# Editing an antibody Fv against phosphoribosylanthranilate isomerase

A tyrosine on one of the target's helices lay at the heart of the site, ringed by light-chain side chains. The target was N-(5'-phosphoribosyl)anthranilate isomerase from Geobacter metallireducens, and the binder was an antibody Fv.

Target sequence: MVRVKICGITSLEDALMAVEAGADALGFVFHEDSPRHVPPEQATGIIAGLPPFVQTVGLFVNRPIAYVNETAARCRIDLVQLHGDEPPEFCAAVERRVIKAFRVQDITSLDPIKHYRVAAHLLDAYSPKAYGGTGLTFNWDIAAAAKEFGPVILAGGLTPDNIREAVEAVNPYAVDVSGGVESAPGRKDAAKVREFIRRAKA

Starting design: VH: QVQLQESGPGLVKPSETLSLTCTVSGFSLSTSELHWVRQAPGKGLEWLGVIDNAKYKFYNTPFTSRLTISVDTSKNQFSLKLSSVTAADTAVYYCARLGKGSKIHWGQGTLVTVSS VL: EIVLTQSPDFQSVTPKEKVTITCRASQSVDFAVHWYQQKPDQSPKLLIKHATRLESGIPSRFSGSGSGTDFTLTINSLEAEDAATYYCQQYFDYPQTFGQGTKLEIK

The two are predicted to dock like this:
């Protein structure tokens, strides 16, 4: 049974709805250029209201290690997701378990993964150029190949409509969704979240 | 016990390269950031640059063409080289360590005078 | 780059007074500010980390507040030994930066 992470949580209401729908993990974006950004103080309040068996993931992009570690401690984040150009050695300084994200462009996108010692590899398989849709399926095949390097979290372009196909093609440890289950940036659509999780775990 | 000690020549001639060494003990280089900060006489603190635990380097913008920071883990030293110095580079130079739990340790500083 | 502007640059103060020093960042730095005290011919001494947390061994008359862009260092009941220059520093992004400093003198 695949695990599901709902990323881009900005309110307690959306957090609790996602948990009740069956989410295994919630993502909090600490990158101010993102429309899904949440200030650390607000994330702290949301996390304090969660039941104990849901994982919390803090997402950072190219931030100094001191900021990453203090934010994770202050907010009581369970895992740190590094979504920038952070090198393998940066992970050793993180005081939480690490998820490292990689953008999938072609098979050579997997070359750096072998140098990382992390809890999971998040593969962003989004393809903005989808002539006839073949780019997304191709990137899923590449993400499936990444499983030889450890647990894979499949991300990028996932929606309730395509999640069943994505899970069948990749068979990942987990899937990650943000915009595909929203009503507006940073606001979740409860029906989409429930349907996404139901179909992912079917 | 964490210790940092700056060393180097107290006097450097204009146009030459200023070279400083910070000898360190009592902490792991793999989980530490190592910073250089200077202070001209009567002036404020000026951040020069850092080498992080991944050995990636960031330099303050005015120094990107003149500054080199490096680490020698076998000698427990990290170093600063500042090329083409002028009298404006006269300052007390500090090394500082940022470690686990946001622990910050400073060296005592060493004065470098640039004069002919 | 993130610019930190302290106010005031200088203040002459009477012992036992309450003193406030402000630090304004040119963009949000969340909680990522430290405060330092520096006496003549000494290394900077960390007083407050992460905007609000008193460093171990620092007298309780020192406190820090603020988040985002506006930060304050407070000295409740100034002592003669508090005559020094005070700096804020942000560690939110590289290059890290210091405020220009605030010098406190005893009247």

All structures and outcomes here were computed, and none was measured at the bench. H: and L: mark the binder's heavy and light chains, and unprefixed residues belong to the target. Numbering runs sequentially along each chain rather than following an antibody scheme. Each step was made on the template, the best design up to that point.

## Step 1: H:p.Lys100Thr

H:Lys100, in CDR-H3, only grazed Glu95. The predicted effect of replacing it with threonine was strongly unfavorable, and the template was unchanged. The variant could not be placed reliably on the target. Losing a positive charge near the glutamate may have mattered, though so faint a contact hardly explained the size of the drop.

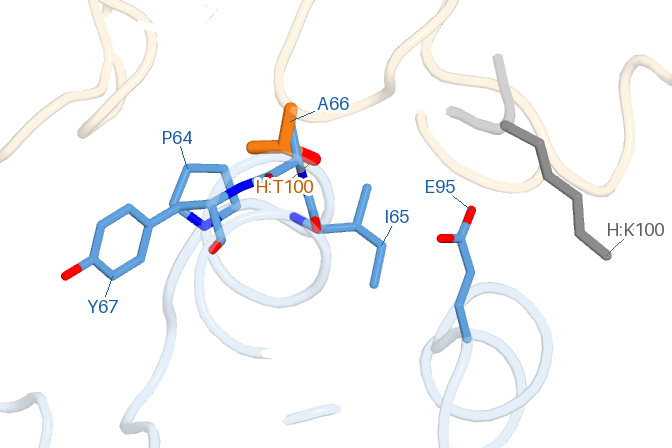
H:p.Lys100Thr laid onto the earlier pose, with the old side chain gray, the new one orange, and target residues, including Ala66, Tyr67 and Glu95, blue. In every panel, a dashed line is a polar contact in that particular model; only those that persist from model to model count as bonds in the text.

## Step 2: H:p.Gly101His and L:p.Asp93Tyr

H:Gly101 in CDR-H3 brushed Glu95, while L:Asp93 in CDR-L3 formed a salt bridge with Arg63. Introducing histidine and tyrosine brought a decline in predicted binding, and neither was kept. No dependable binding arrangement emerged. Tyrosine lacks the charge for that salt bridge, and histidine could have crowded its loop, but their effects could not be separated.

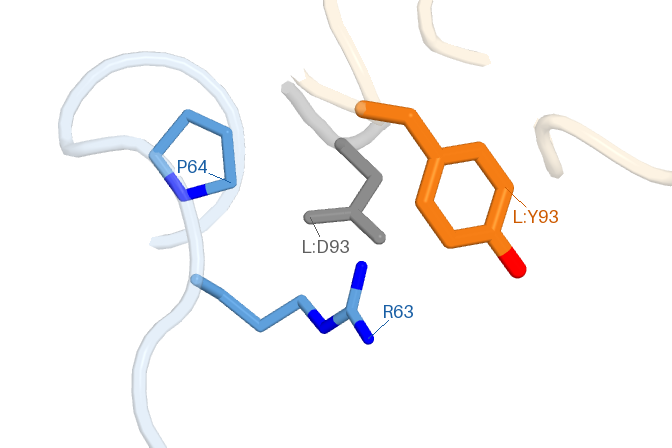
L:p.Asp93Tyr beside Arg63 and Pro64.

## Step 3: L:p.Thr52Asp

L:Thr52, in CDR-L2, had no stable contact with the target. Carrying aspartate there, the binder was predicted to attach more firmly, and this became the template. The aspartate made no consistent contact either, so direct interactions did not explain the gain. Longer-range electrostatic attraction was one possibility.

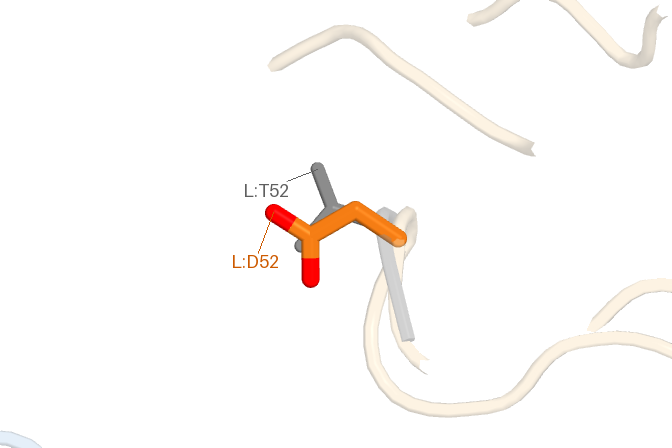
L:p.Thr52Asp, with no target residue close enough to draw.

## Step 4: H:p.Tyr56Ile

H:Tyr56, in CDR-H2, scarcely reached Pro87. The computed effect of isoleucine on binding was positive, and the edit was carried forward. H:Ile56 rested against Pro87, suggesting that an aliphatic side chain met the nonpolar proline ring more easily than the rigid aromatic one had.

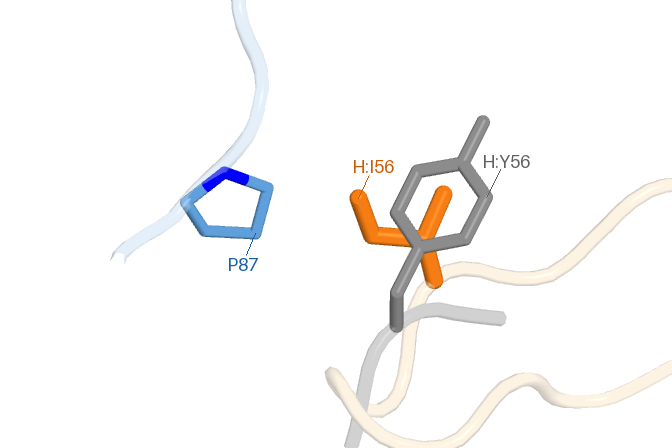
H:p.Tyr56Ile next to Pro87.

## Step 5: L:p.His50Tyr

L:His50, in CDR-L2, lay against Glu70 and hydrogen-bonded to it. Once it became tyrosine, the modelled interaction was undermined, so histidine stayed.

L:Tyr50 contacted Glu70, Thr71 and Arg74, with a hydrogen bond to Thr71. H:Leu98 also reached Ala66, and H:Ser102 hydrogen-bonded to Glu70. However, L:Phe31 lost its packing against Tyr67, Glu70 and Thr71. The larger ring apparently displaced this neighbor, at a cost the new contacts did not repay.

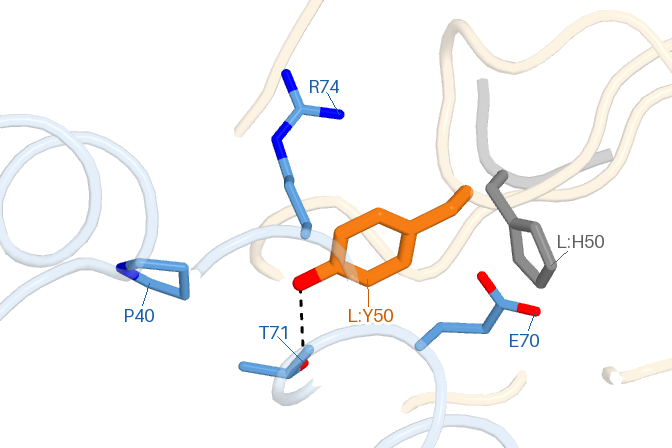
L:p.His50Tyr among Pro40, Glu70, Thr71 and Arg74.

## Step 6: L:p.Tyr91Arg

L:Tyr91, in CDR-L3, covered Ala66 and Tyr67. Arginine's predicted effect on binding was unfavorable, and the edit was dropped. L:Arg91 only skimmed Pro64 and Tyr67, although H:Ala54 gained contact with Phe90. A flexible, charged chain was probably a poor substitute for a flat ring on this largely nonpolar patch.

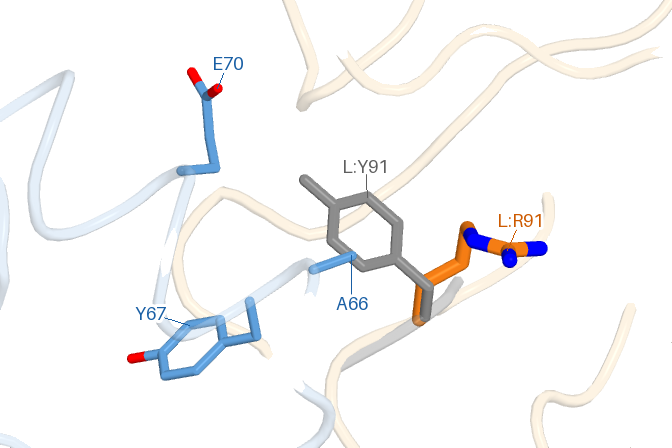
L:p.Tyr91Arg with Ala66, Tyr67 and Glu70.

## Step 7: L:p.Asp52Gln

In the current template's structure, L:Asp52 formed a salt bridge with Arg74. Introducing glutamine lowered predicted binding, so aspartate was retained. The neutral amide found no lasting partner. Aspartate had now outperformed both threonine and glutamine, which pointed to negative charge as the useful property here.

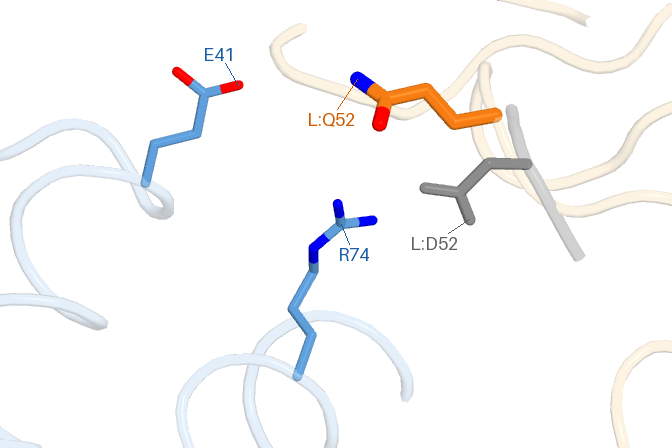
L:p.Asp52Gln near Glu41 and Arg74.

## Step 8: H:p.Gly101Ala and L:p.Phe92Ile

H:Gly101 had no persistent contact at this stage, and L:Phe92 in CDR-L3 leaned on Arg63 and Tyr67. Carrying both edits, the binder was expected to hold the target more firmly, and the pair entered the template.

H:Ala101 lightly touched Glu95, while L:Ile92 kept Tyr67 but lost Arg63. Alanine may have steadied CDR-H3 by restricting its backbone, but neither edit was tested alone.

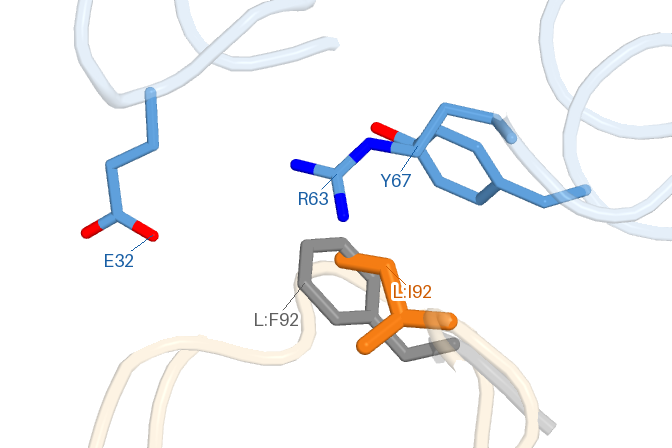
L:p.Phe92Ile beside Glu32, Arg63 and Tyr67.

## Step 9: L:p.Asp93Glu

L:Asp93 was still paired with Arg63. The computed effect of glutamate on binding was about neutral, and the template kept aspartate. L:Glu93 made the same salt bridge, so the arginine seemed able to accommodate either length of acidic side chain.

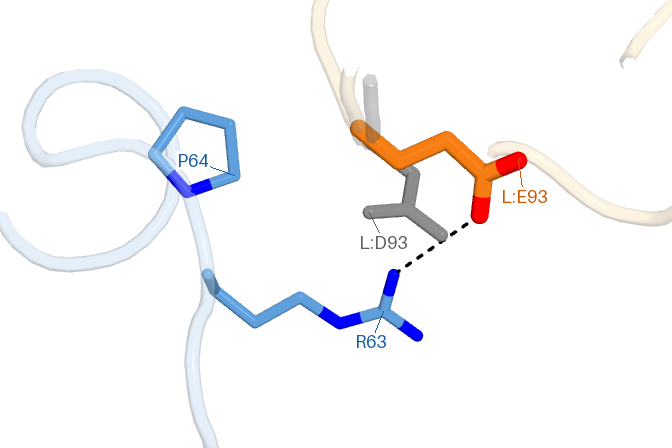
L:p.Asp93Glu with Arg63 and Pro64.

## Step 10: L:p.Tyr94Ile

L:Tyr94, in CDR-L3, sat against Pro64. Once isoleucine replaced it, the predicted interaction was severely weakened, and the edit was discarded.

L:Ile94 had no stable hold on the target. The contact of H:Ile56 with Pro87, the hydrogen bond from L:His50 to Glu70 and the salt bridge from L:Asp93 to Arg63 also disappeared. Such scattered losses suggested that the tyrosine helped to seat the whole Fv.

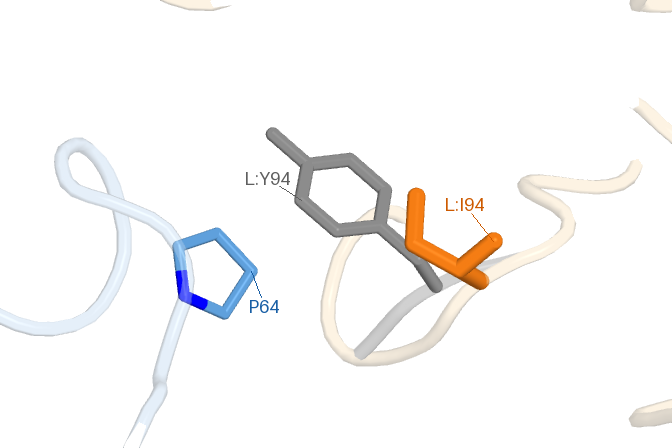
L:p.Tyr94Ile next to Pro64.

## Step 11: L:p.Tyr94Thr

The same tyrosine on Pro64 was changed to the small, polar threonine. The predicted effect on binding was strongly unfavorable, and the template stood. L:Thr94 failed to engage the target, and neighboring L:Asp93 again lost Arg63. A hydroxyl on a short side chain apparently could not replace the ring.

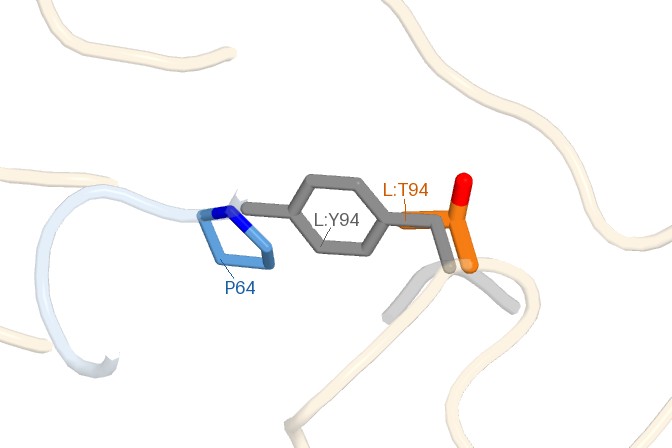
L:p.Tyr94Thr next to Pro64.

## Step 12: H:p.Ala54Ser and L:p.Ser28Phe

H:Ala54 in CDR-H2 nestled against Glu89 and Phe90, and L:Ser28 in CDR-L1 just reached Glu32. Introducing serine and phenylalanine produced a steep decline in predicted binding, and both were dropped. The complex was too uncertain to assign contacts. A hydroxyl beside Phe90, a bulky ring near Glu32, or both could have been responsible.

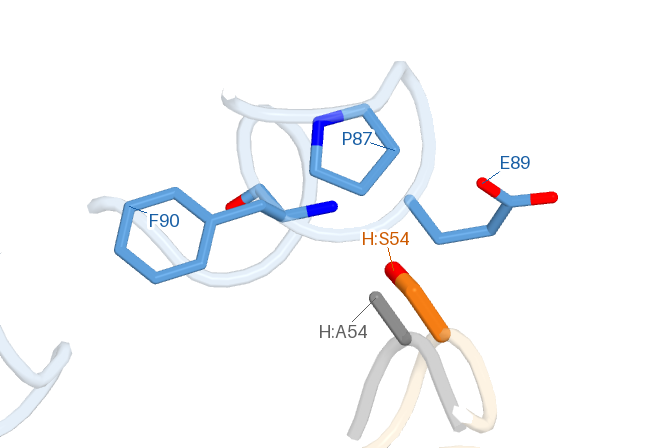
H:p.Ala54Ser laid onto the earlier pose, with Pro87, Glu89 and Phe90.

## Step 13: L:p.Arg53Ser and L:p.Ile92Leu

L:Arg53 in CDR-L2 formed a salt bridge with Glu70 but lay near the similarly charged Arg74, and L:Ile92 touched Tyr67. Carrying serine and leucine, the binder was predicted to attach less firmly, and neither was adopted.

L:Leu92 still met Tyr67, but L:Ser53 had no regular partner, and H:Ile56 came away from Pro87. Losing the salt bridge may have outweighed any relief from repulsion, although leucine could also have contributed.

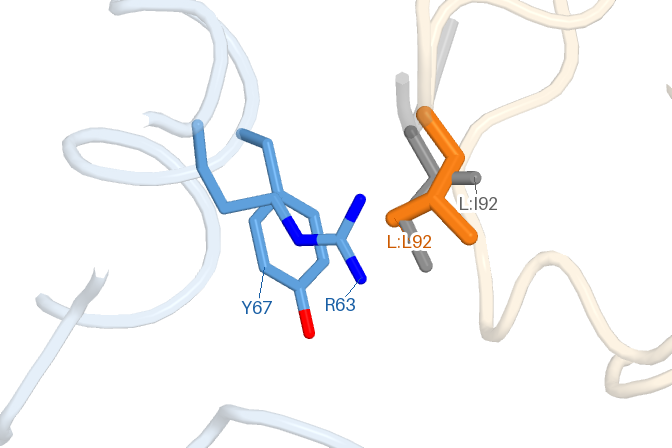
L:p.Ile92Leu beside Arg63 and Tyr67.

## Step 14: H:p.Ile56Arg and L:p.Ile92Phe

H:Ile56 rested on Pro87, and L:Ile92 on Tyr67. The joint effect of arginine and the original phenylalanine on modelled binding was positive, and this variant became the template.

H:Arg56 maintained the Pro87 contact, plausibly through its aliphatic stem, and its charge may have suited that acidic stretch of the target. L:Phe92 spanned Glu32, Arg63 and Tyr67. Either edit could have supplied the gain.

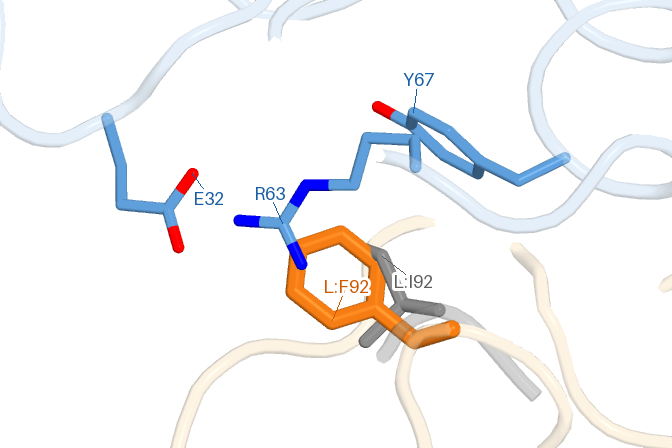
L:p.Ile92Phe with Glu32, Arg63 and Tyr67.

## Step 15: L:p.Tyr94Asp

L:Tyr94 still lay on Pro64. Once it was changed to aspartate, the predicted interaction was weakened, so tyrosine remained. L:Asp94 made only glancing contact with Pro64, and H:Ala54 lost Phe90. Like isoleucine and threonine, aspartate lacks the aromatic face that probably suited this proline.

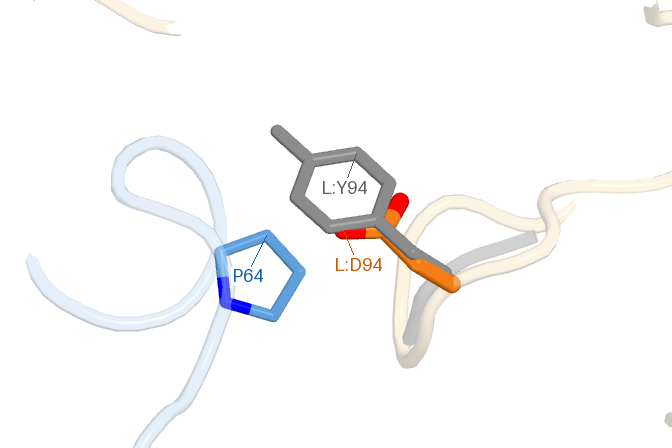
L:p.Tyr94Asp next to Pro64.

## Step 16: L:p.Asp30Ile and L:p.Phe92Thr

L:Asp30 in CDR-L1 touched Pro40 and Tyr67, hydrogen-bonding to the latter, while L:Phe92 covered Glu32, Arg63 and Tyr67. The pair of edits had an unfavorable effect on predicted binding, and the template was kept.

L:Ile30 preserved the packing but not the hydrogen bond. L:Thr92 touched Tyr67 and hydrogen-bonded to Arg63, which lost its salt bridge with L:Asp93. The new bonds seemingly did not offset these losses, though neither edit could be singled out.

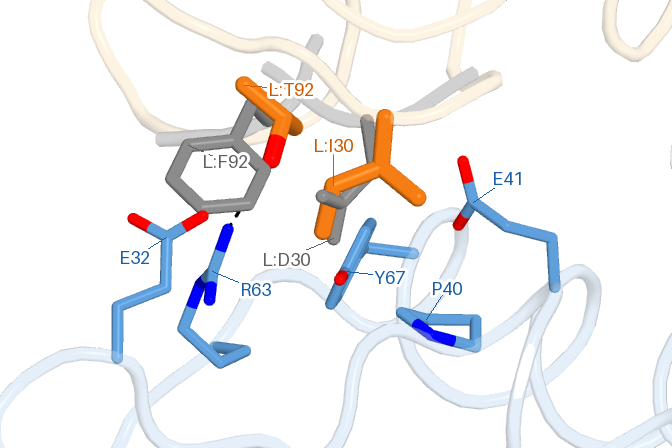
L:p.Asp30Ile and L:p.Phe92Thr among Glu32, Pro40, Glu41, Arg63 and Tyr67.

## The final design and what the target wants

The best design came from step 14. It differed from the start by H:p.Tyr56Arg, H:p.Gly101Ala and L:p.Thr52Asp, and was predicted to bind far better, with a confidently modelled interface.

Final design: VH: QVQLQESGPGLVKPSETLSLTCTVSGFSLSTSELHWVRQAPGKGLEWLGVIDNAKRKFYNTPFTSRLTISVDTSKNQFSLKLSSVTAADTAVYYCARLGKASKIHWGQGTLVTVSS VL: EIVLTQSPDFQSVTPKEKVTITCRASQSVDFAVHWYQQKPDQSPKLLIKHADRLESGIPSRFSGSGSGTDFTLTINSLEAEDAATYYCQQYFDYPQTFGQGTKLEIK

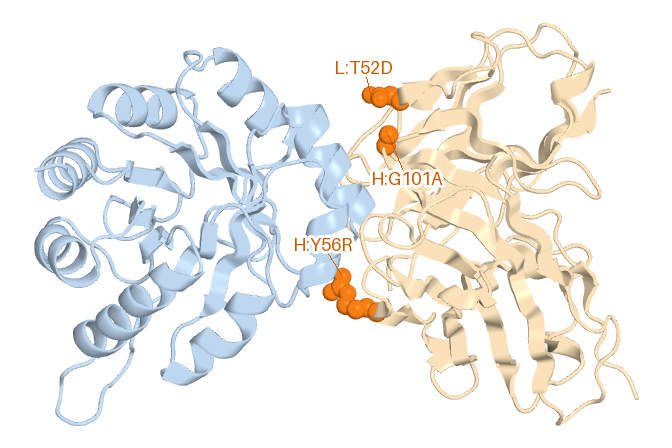
The final complex, with the target pale blue, the binder pale orange and side chains that differ from the start as orange spheres.

The predictions favored aromatic packing around Pro64 and the Tyr67 helix. The clearest cases were L:Tyr94 on Pro64 and L:Tyr91 on Ala66 and Tyr67. L:Phe31 covered much of that helix but was never edited, and L:Phe92 was changed only alongside other edits.

Around this core, they favored complementary polar groups: an acid at L:52 for Arg74, either acid at L:93 for Arg63, and L:His50 for Glu70. Paired edits gave weaker support for keeping L:Arg53 and L:Asp30. On the heavy chain, the favored combination had an aliphatic stretch at H:56 against Pro87, alanines at H:54 and H:101, and lysine at H:100.

The predictions argued against removing the rings at L:91 and L:94, neutralizing salt-bridge partners, or putting a larger ring at L:50, where new contacts came at the expense of established packing.